# A nanobody against a STAS domain-containing protein

The target was a STAS domain-containing protein from Mycobacteriaceae.

Target sequence: MTTPLTVQTRREEDTVVLEAVGEIDASNVSRFAEALDTATSQATDKLVVDLSAVEYLDSAAINVLVPHAESLHIVANPLLLRAFQVSGLAALARIDEAARDGNH

Starting nanobody, numbered sequentially along the chain: EVQLVESGGGLVQTGGSLRLSCTASGSISNFLLMGWYRQVPGTQYELVAGIYQVGVILYEDSVKGRFTISRDNAKNTLYLQMNSLKPEDTGMYYCAGLLKIWGPPSWGQGTQVTVSS

Predicted complex (target, then binder):
Amino acid sequence: MTTPLTVQTRREEDTVVLEAVGEIDASNVSRFAEALDTATSQATDKLVVDLSAVEYLDSAAINVLVPHAESLHIVANPLLLRAFQVSGLAALARIDEAARDGNH
Amino acid sequence: EVQLVESGGGLVQTGGSLRLSCTASGSISNFLLMGWYRQVPGTQYELVAGIYQVGVILYEDSVKGRFTISRDNAKNTLYLQMNSLKPEDTGMYYCAGLLKIWGPPSWGQGTQVTVSS
Repeated sequence: MTTPLTVQTRREEDTVVLEAVGEIDASNVSRFAEALDTATSQATDKLVVDLSAVEYLDSAAINVLVPHAESLHIVANPLLLRAFQVSGLAALARIDEAARDGNH
Repeated sequence: EVQLVESGGGLVQTGGSLRLSCTASGSISNFLLMGWYRQVPGTQYELVAGIYQVGVILYEDSVKGRFTISRDNAKNTLYLQMNSLKPEDTGMYYCAGLLKIWGPPSWGQGTQVTVSS
């Protein structure tokens, strides 16, 4: 049984966006890695990785992201910020927090 | 379960040097973050120096330029070279490592560093 994860790639004009929904762990990380490899090959500049709907990730996901870090612009669910900070990924990749819906 | 054991603490005069060692019972290459923390009496633990698995190194501002963190993966050992020591560096120094993002860190038992005037 694998942890639920949906990944899809979309193109917004000249920007490639990889969107993930759910949780990323060792049980499903190969699907995420495959999608990430494909999306980076399609991007001409930075790849946007939209993790705003990802509620959990572990070191398996971090290990997949690290080789691509300098070419990534990650949009992160605030719940993930600790993961990016303690792994050191925040020092290598552009990471922005996802906006909170209706929070002013 | 990886155990961490510190050594190298002691009493030293202001301006002196010490080298702390932290030896792990297993591979240190799997730690996401390893570091040296110190406890200033009456306060929380503070990170003195850290090294991430990805190679990024961080220092607390008050030790920058005086302390150097390094690791030897082959010996499973983390080091802290402390130069130009000041009385305010006095404290209990702990080695810590984080194996899992959401798990608890592993801690050593600590080694006392005392810097006399």

None of these binders was made or assayed, and all structures and effects on binding are computed predictions.

## Aromatic residues of CDR2 and CDR3

The first mutant changed Y to N at position 52, in CDR2, and was strongly disfavored by the calculation. Binder Y52 had rested against target V86, S87 and G88 and formed a hydrogen bond to the backbone of Q85. With the smaller, polar N, no reliable complex emerged, suggesting that hydrogen-bonding capacity could not replace the ring's broad surface.

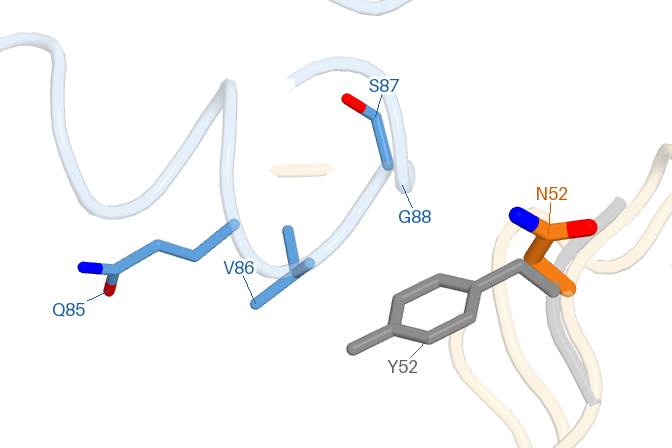
Y to N at position 52, overlaid on the earlier pose near target Q85, V86, S87 and G88, with the old side chain in gray, the new one in orange and target residues in blue. Throughout, dashed lines are the polar contacts of just the one model drawn; only those that persist from model to model count as bonds in the text.

Changing W to F at position 102, in CDR3, gave a large predicted loss. Binder W102 had lain against target Y56, R82 and A83 and made a hydrogen bond to the backbone of L57. F is smaller and has no ring NH to donate, either of which might explain why the mutant could not be placed with confidence.

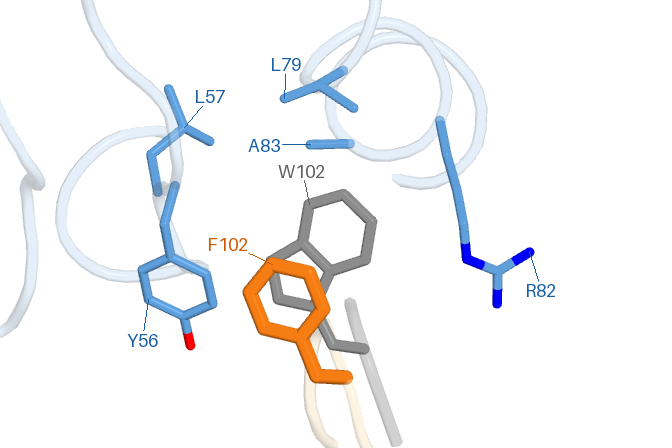
W to F at position 102, overlaid on the earlier pose near target Y56, L57, R82 and A83.

With W to Y at position 102, predicted binding was also greatly reduced, and the pose was again uncertain. Y can donate a hydrogen bond, but from a different point on a smaller ring. The site probably depended on the particular shape of W.

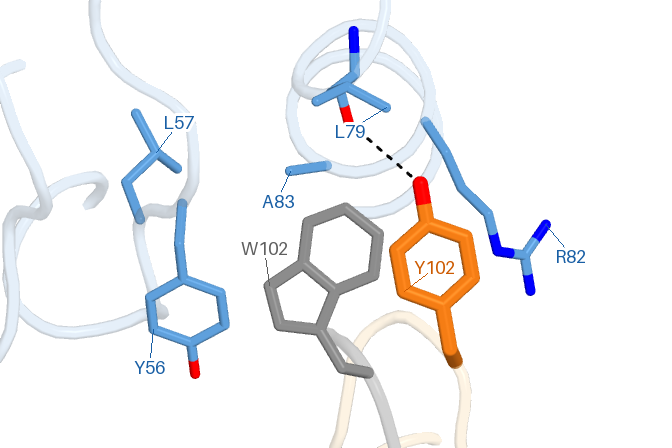
W to Y at position 102, beside target Y56, L57, R82 and A83.

A double mutant, L to S at position 32 in CDR1 and W to L at position 102, was expected to be a much weaker binder. Binder L32 had only grazed target S59, V86 and S87, and the mutant had no dependable pose. Losing W102 was a plausible cause, although the two edits were not separated.

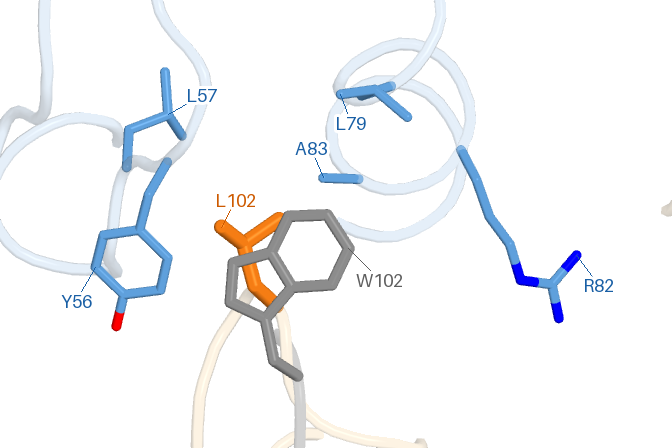
W to L at position 102, beside target Y56, L57, R82 and A83.

## The CDR2 edge and the CDR3 loop

Editing V to E at position 54 left predicted binding essentially unchanged. Binder V54 had contacted target V66, G88 and L92, whereas E54 merely brushed N63. The whole binder shifted: its Y52 gave up target Q85 and V86 for V66, its V56 left A91, and its L32 settled against S59 and I62. These new contacts may have offset the lost ones.

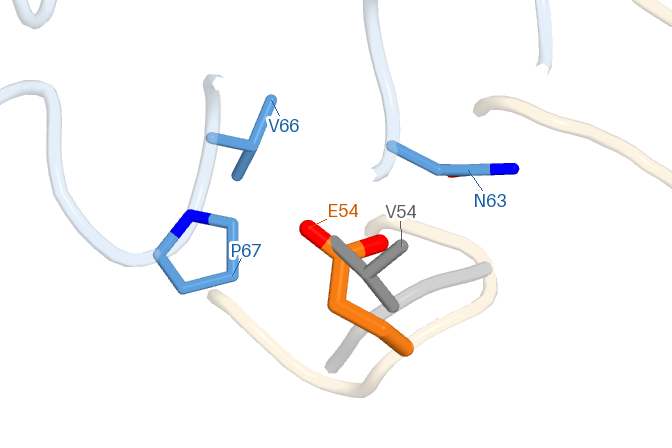
V to E at position 54, with the old binder overlaid on the new pose, near target N63, V66 and P67.

The calculation heavily disfavored W to E at position 102 and found no convincing complex. A flexible, charged side chain offered neither the flat surface nor the donor of W, and the target's nearby R82 apparently did not compensate.

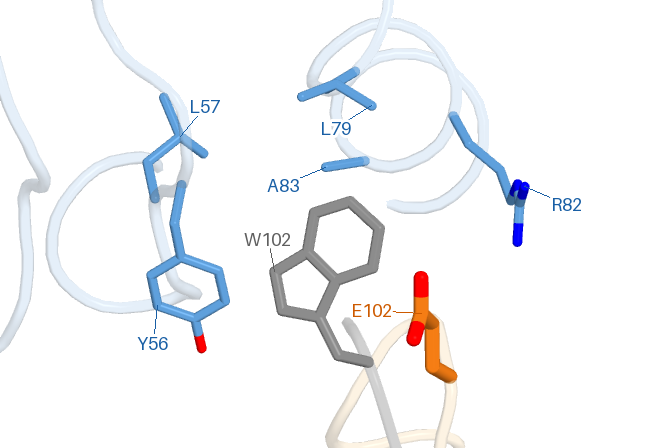
W to E at position 102, beside target Y56, L57, R82 and A83.

The next mutant combined Y to F at position 52 with L to A at position 58, both in CDR2, and was expected to be a stronger binder. The pose shifted so that binder F52, with no hydrogen bond to Q85, lay against target V66, G88 and L92. Binder A58 touched target L92, where L58 had made no lasting contact. Elsewhere, binder L32 gained S59 and I62, V54 traded G88 and L92 for N63, and V56 lost A91.

A ring without a hydroxyl may have suited this nonpolar patch, and a smaller residue at 58 may have allowed a closer approach, but neither edit was tried alone. Both entered the parent sequence, the running best on which later mutants were built.

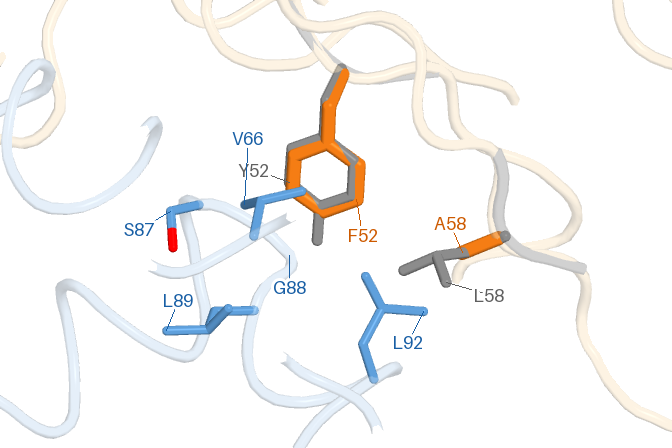
Y to F at position 52 and L to A at position 58, with the old binder overlaid on the new pose, near target V66, G88, L89 and L92.

Changing I to L at position 101, in CDR3, produced a large predicted gain. Binder I101 had contacted target D58, I62, A83 and S87; L101 kept these and also reached target L57. The two side chains are equal in size, but L branches farther from the backbone, which probably fitted this recess better. The edit was carried forward.

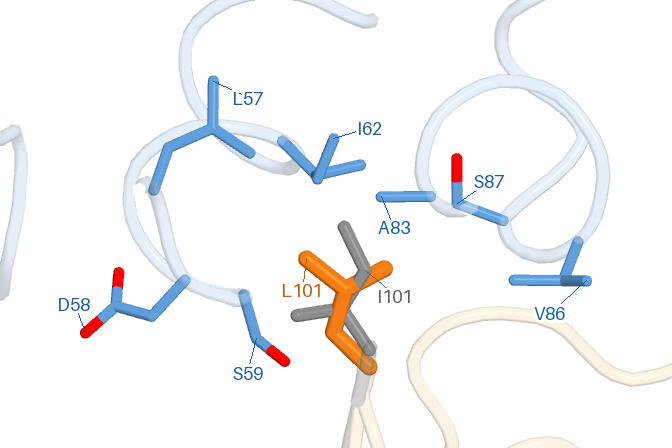
I to L at position 101, among target L57, D58, I62, A83 and S87.

## CDR1 and the flank of CDR2

Predicted binding was improved by L to F at position 33, in CDR1. Binder L33 had met target S87, and F33 covered G88 as well. Glycine leaves its backbone exposed, which may have offered a good seat for a flat ring. Binder F52 also gained target L89, and binder L98 gained S87. F33 joined the parent sequence.

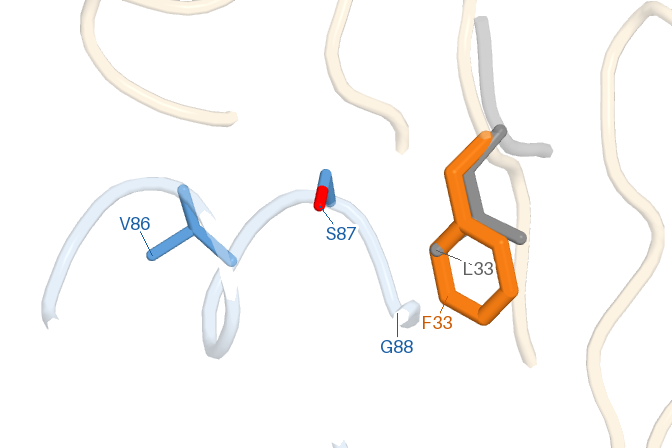
L to F at position 33, beside target V86, S87 and G88.

The edit I to L at position 57, in CDR2, made no appreciable difference to predicted binding. Either side chain only skimmed target L92, so branching probably mattered little this far out. The parent sequence kept I57.

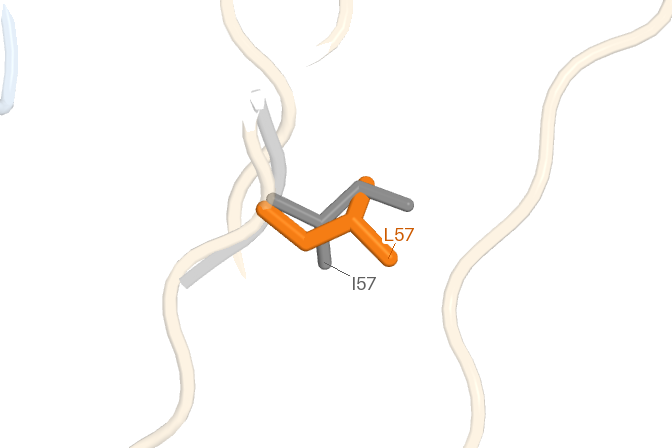
I to L at position 57, with no target residue close enough to be drawn.

V to R at position 56 was likewise neutral in the calculation and was not retained. Binder R56 preserved the contact with target V66 and added a salt bridge to E70. Exposed charge pairs often gain little over their interactions with water, which may have been the case here.

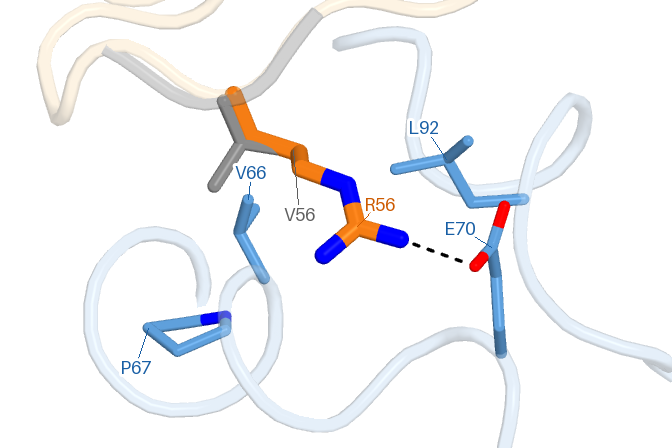
V to R at position 56, near target V66, P67, E70 and L92.

With L to F at position 32, the mutant was expected to be a far weaker binder. Binder F32 kept the contacts of L32 with target S59 and I62 and added S87. Binder Y37 gained a hydrogen bond to the backbone of V86, while F52 gained I62 and S87 but lost L89. The contacts alone did not explain so large a loss, though the bulkier ring may have unsettled its neighbors.

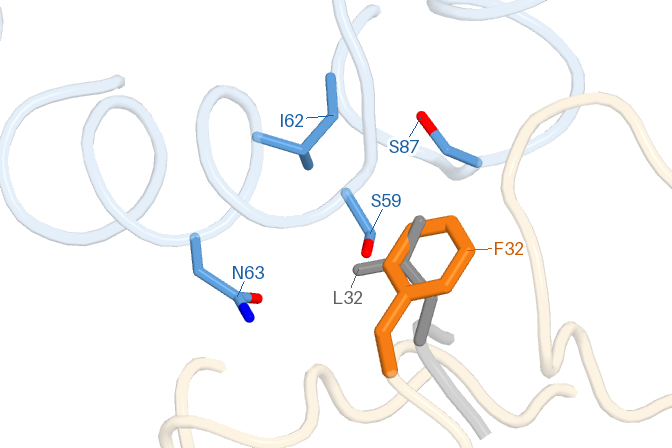
L to F at position 32, beside target S59, I62, N63 and S87.

## The surface around target G88

Changing F to P at position 52 brought a large predicted loss and left the binding mode unresolved. Binder F52 had spanned target V66, G88, L89 and L92. P lacks that reach and may also have distorted the CDR2 backbone.

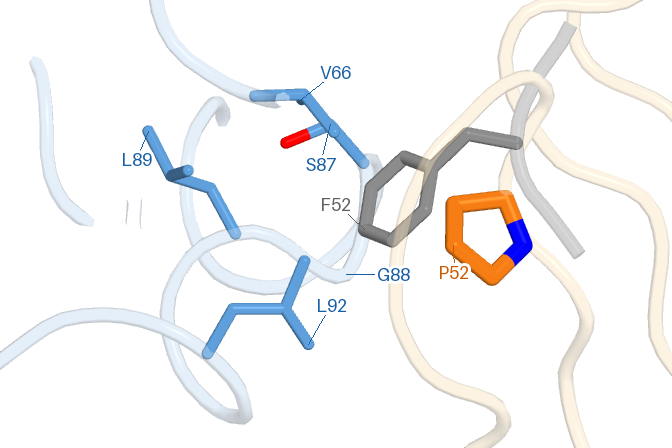
F to P at position 52, near target V66, G88, L89 and L92.

Pairing F to H at position 52 with I to T at position 57 left predicted binding about level with the parent sequence, which stayed as it was. Binder H52 retained target V66, G88 and L92, lost L89, and formed hydrogen bonds to the backbone of S87 and G88. These bonds may have made up for a smaller nonpolar surface. Binder T57, like I57, hardly reached target L92.

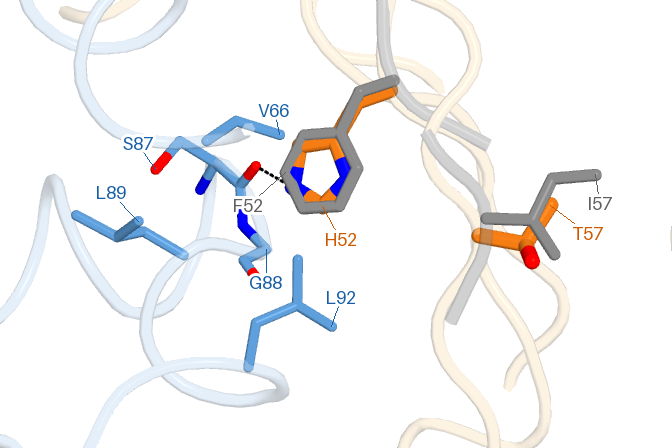
F to H at position 52 and I to T at position 57, with target V66, S87, G88, L89 and L92.

The mutant carrying F to L at position 33 and L to F at position 101 was strongly disfavored by the calculation. Binder L33 made only glancing contact where F33 had covered target S87 and G88. Binder F101 lost target D58 but gained F84, S87 and a hydrogen bond from its backbone to S59. Binder V54 and W102 picked up target P67 and L79, respectively, while F52 lost L89 and L98 lost V86. Undoing the earlier edit at 33 probably contributed, and F101 may have crowded its recess, but their shares were unknown.

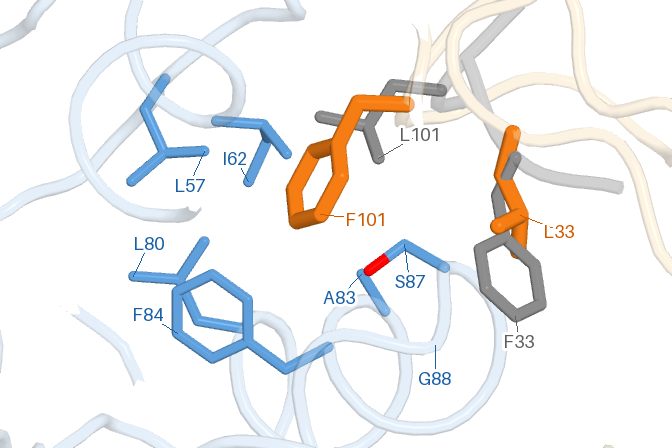
L to F at position 101 and F to L at position 33, with target L57, I62, A83, F84, S87 and G88.

Predicted binding was sharply reduced by F to V at position 52. Binder V52 held target V66 but no longer reached G88, L89 or L92. Binder V56 gained L92, and L32 lost I62. As with N and P, the side chain seemed too short to span the site, even though it was hydrophobic.

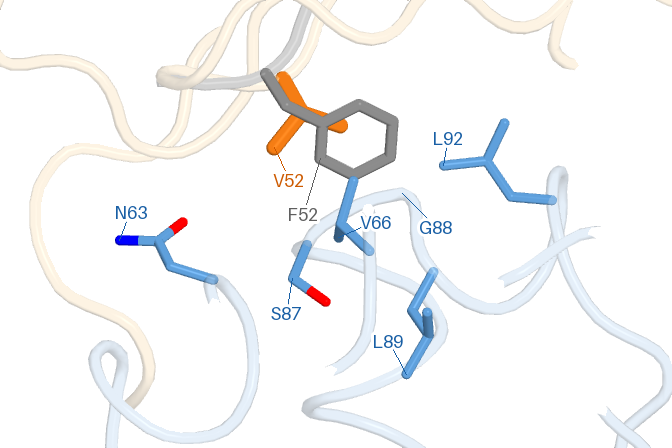
F to V at position 52, near target V66, G88, L89 and L92.

Combining F to H at position 52 with V to I at position 54 gave a predicted loss. Here binder H52 contacted target V66 and G88 and bonded to the backbone of S87, but reached neither L89 nor L92. Binder I54 added target P67 to the N63 and V66 contacts of V54. Since H52 had been tolerated alongside T57, the larger I54 may have nudged the ring out of place, although it was never tried alone.

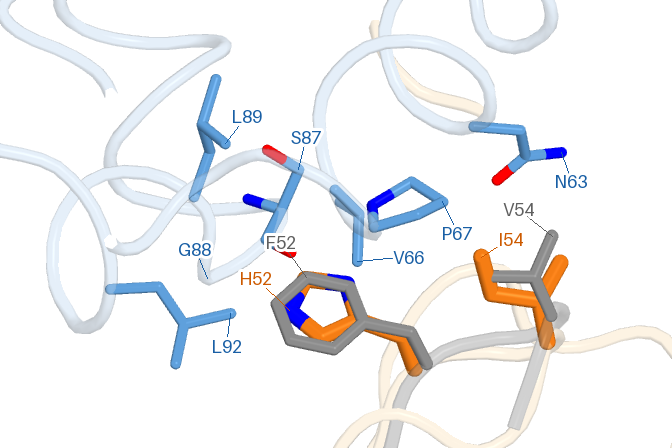
F to H at position 52 and V to I at position 54, with target N63, V66, P67, S87 and G88.

A mutant with L to F at position 32 and L to W at position 98, in CDR3, was expected to be a much weaker binder. Binder F32 kept target S59 but exchanged I62 for S87, and W98 scarcely met V86, where L98 had lain against V86 and S87. Again binder Y37 bonded to the backbone of V86, and F52 gained I62 and lost L89. F32 alone had already caused a large predicted loss, so the effect of W98 remained uncertain.

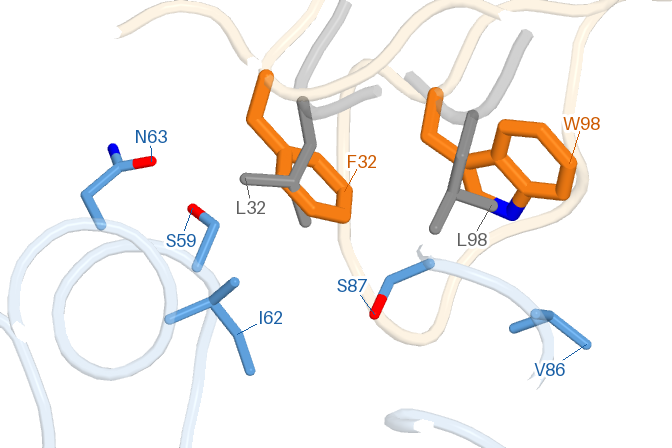
L to F at position 32 and L to W at position 98, with target S59, I62, V86 and S87.

## The interface as a whole

The best design carried L to F at position 33, Y to F at position 52, L to A at position 58 and I to L at position 101. It had a confidently modelled interface and was expected to be a far stronger binder than the starting nanobody.

Final sequence: EVQLVESGGGLVQTGGSLRLSCTASGSISNFLFMGWYRQVPGTQYELVAGIFQVGVIAYEDSVKGRFTISRDNAKNTLYLQMNSLKPEDTGMYYCAGLLKLWGPPSWGQGTQVTVSS

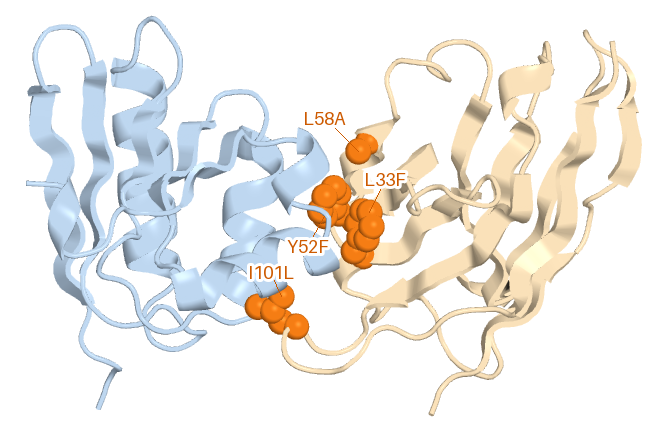
The final complex, with the target in pale blue, the binder in pale orange and the side chains that differ from the start as orange spheres.

The predictions favored closely fitted, mostly nonpolar side chains against the target's helices and adjoining loops. In CDR3, they favored W at 102, which finally contacted target Y56, L80 and A83 and bonded to the backbone of L57, and L at 101, against target L57, D58, I62 and A83. Around target G88, they favored F at 33 and an aromatic ring at 52, where F reached V66, L89 and L92 and H was tolerated in one pairing.

Supporting contacts came from binder L32 on target S59 and I62, L98 on V86 and S87, A58 on L92, and V54 and V56 on V66, with Q53 hydrogen-bonded to N63. Positions 56 and 57 tolerated the edits tried, without predicted gain.

The calculations argued against replacing W102, placing a small nonaromatic residue at 52, or enlarging L32 to F. Additional contacts or a new salt bridge did not by themselves mean stronger predicted binding.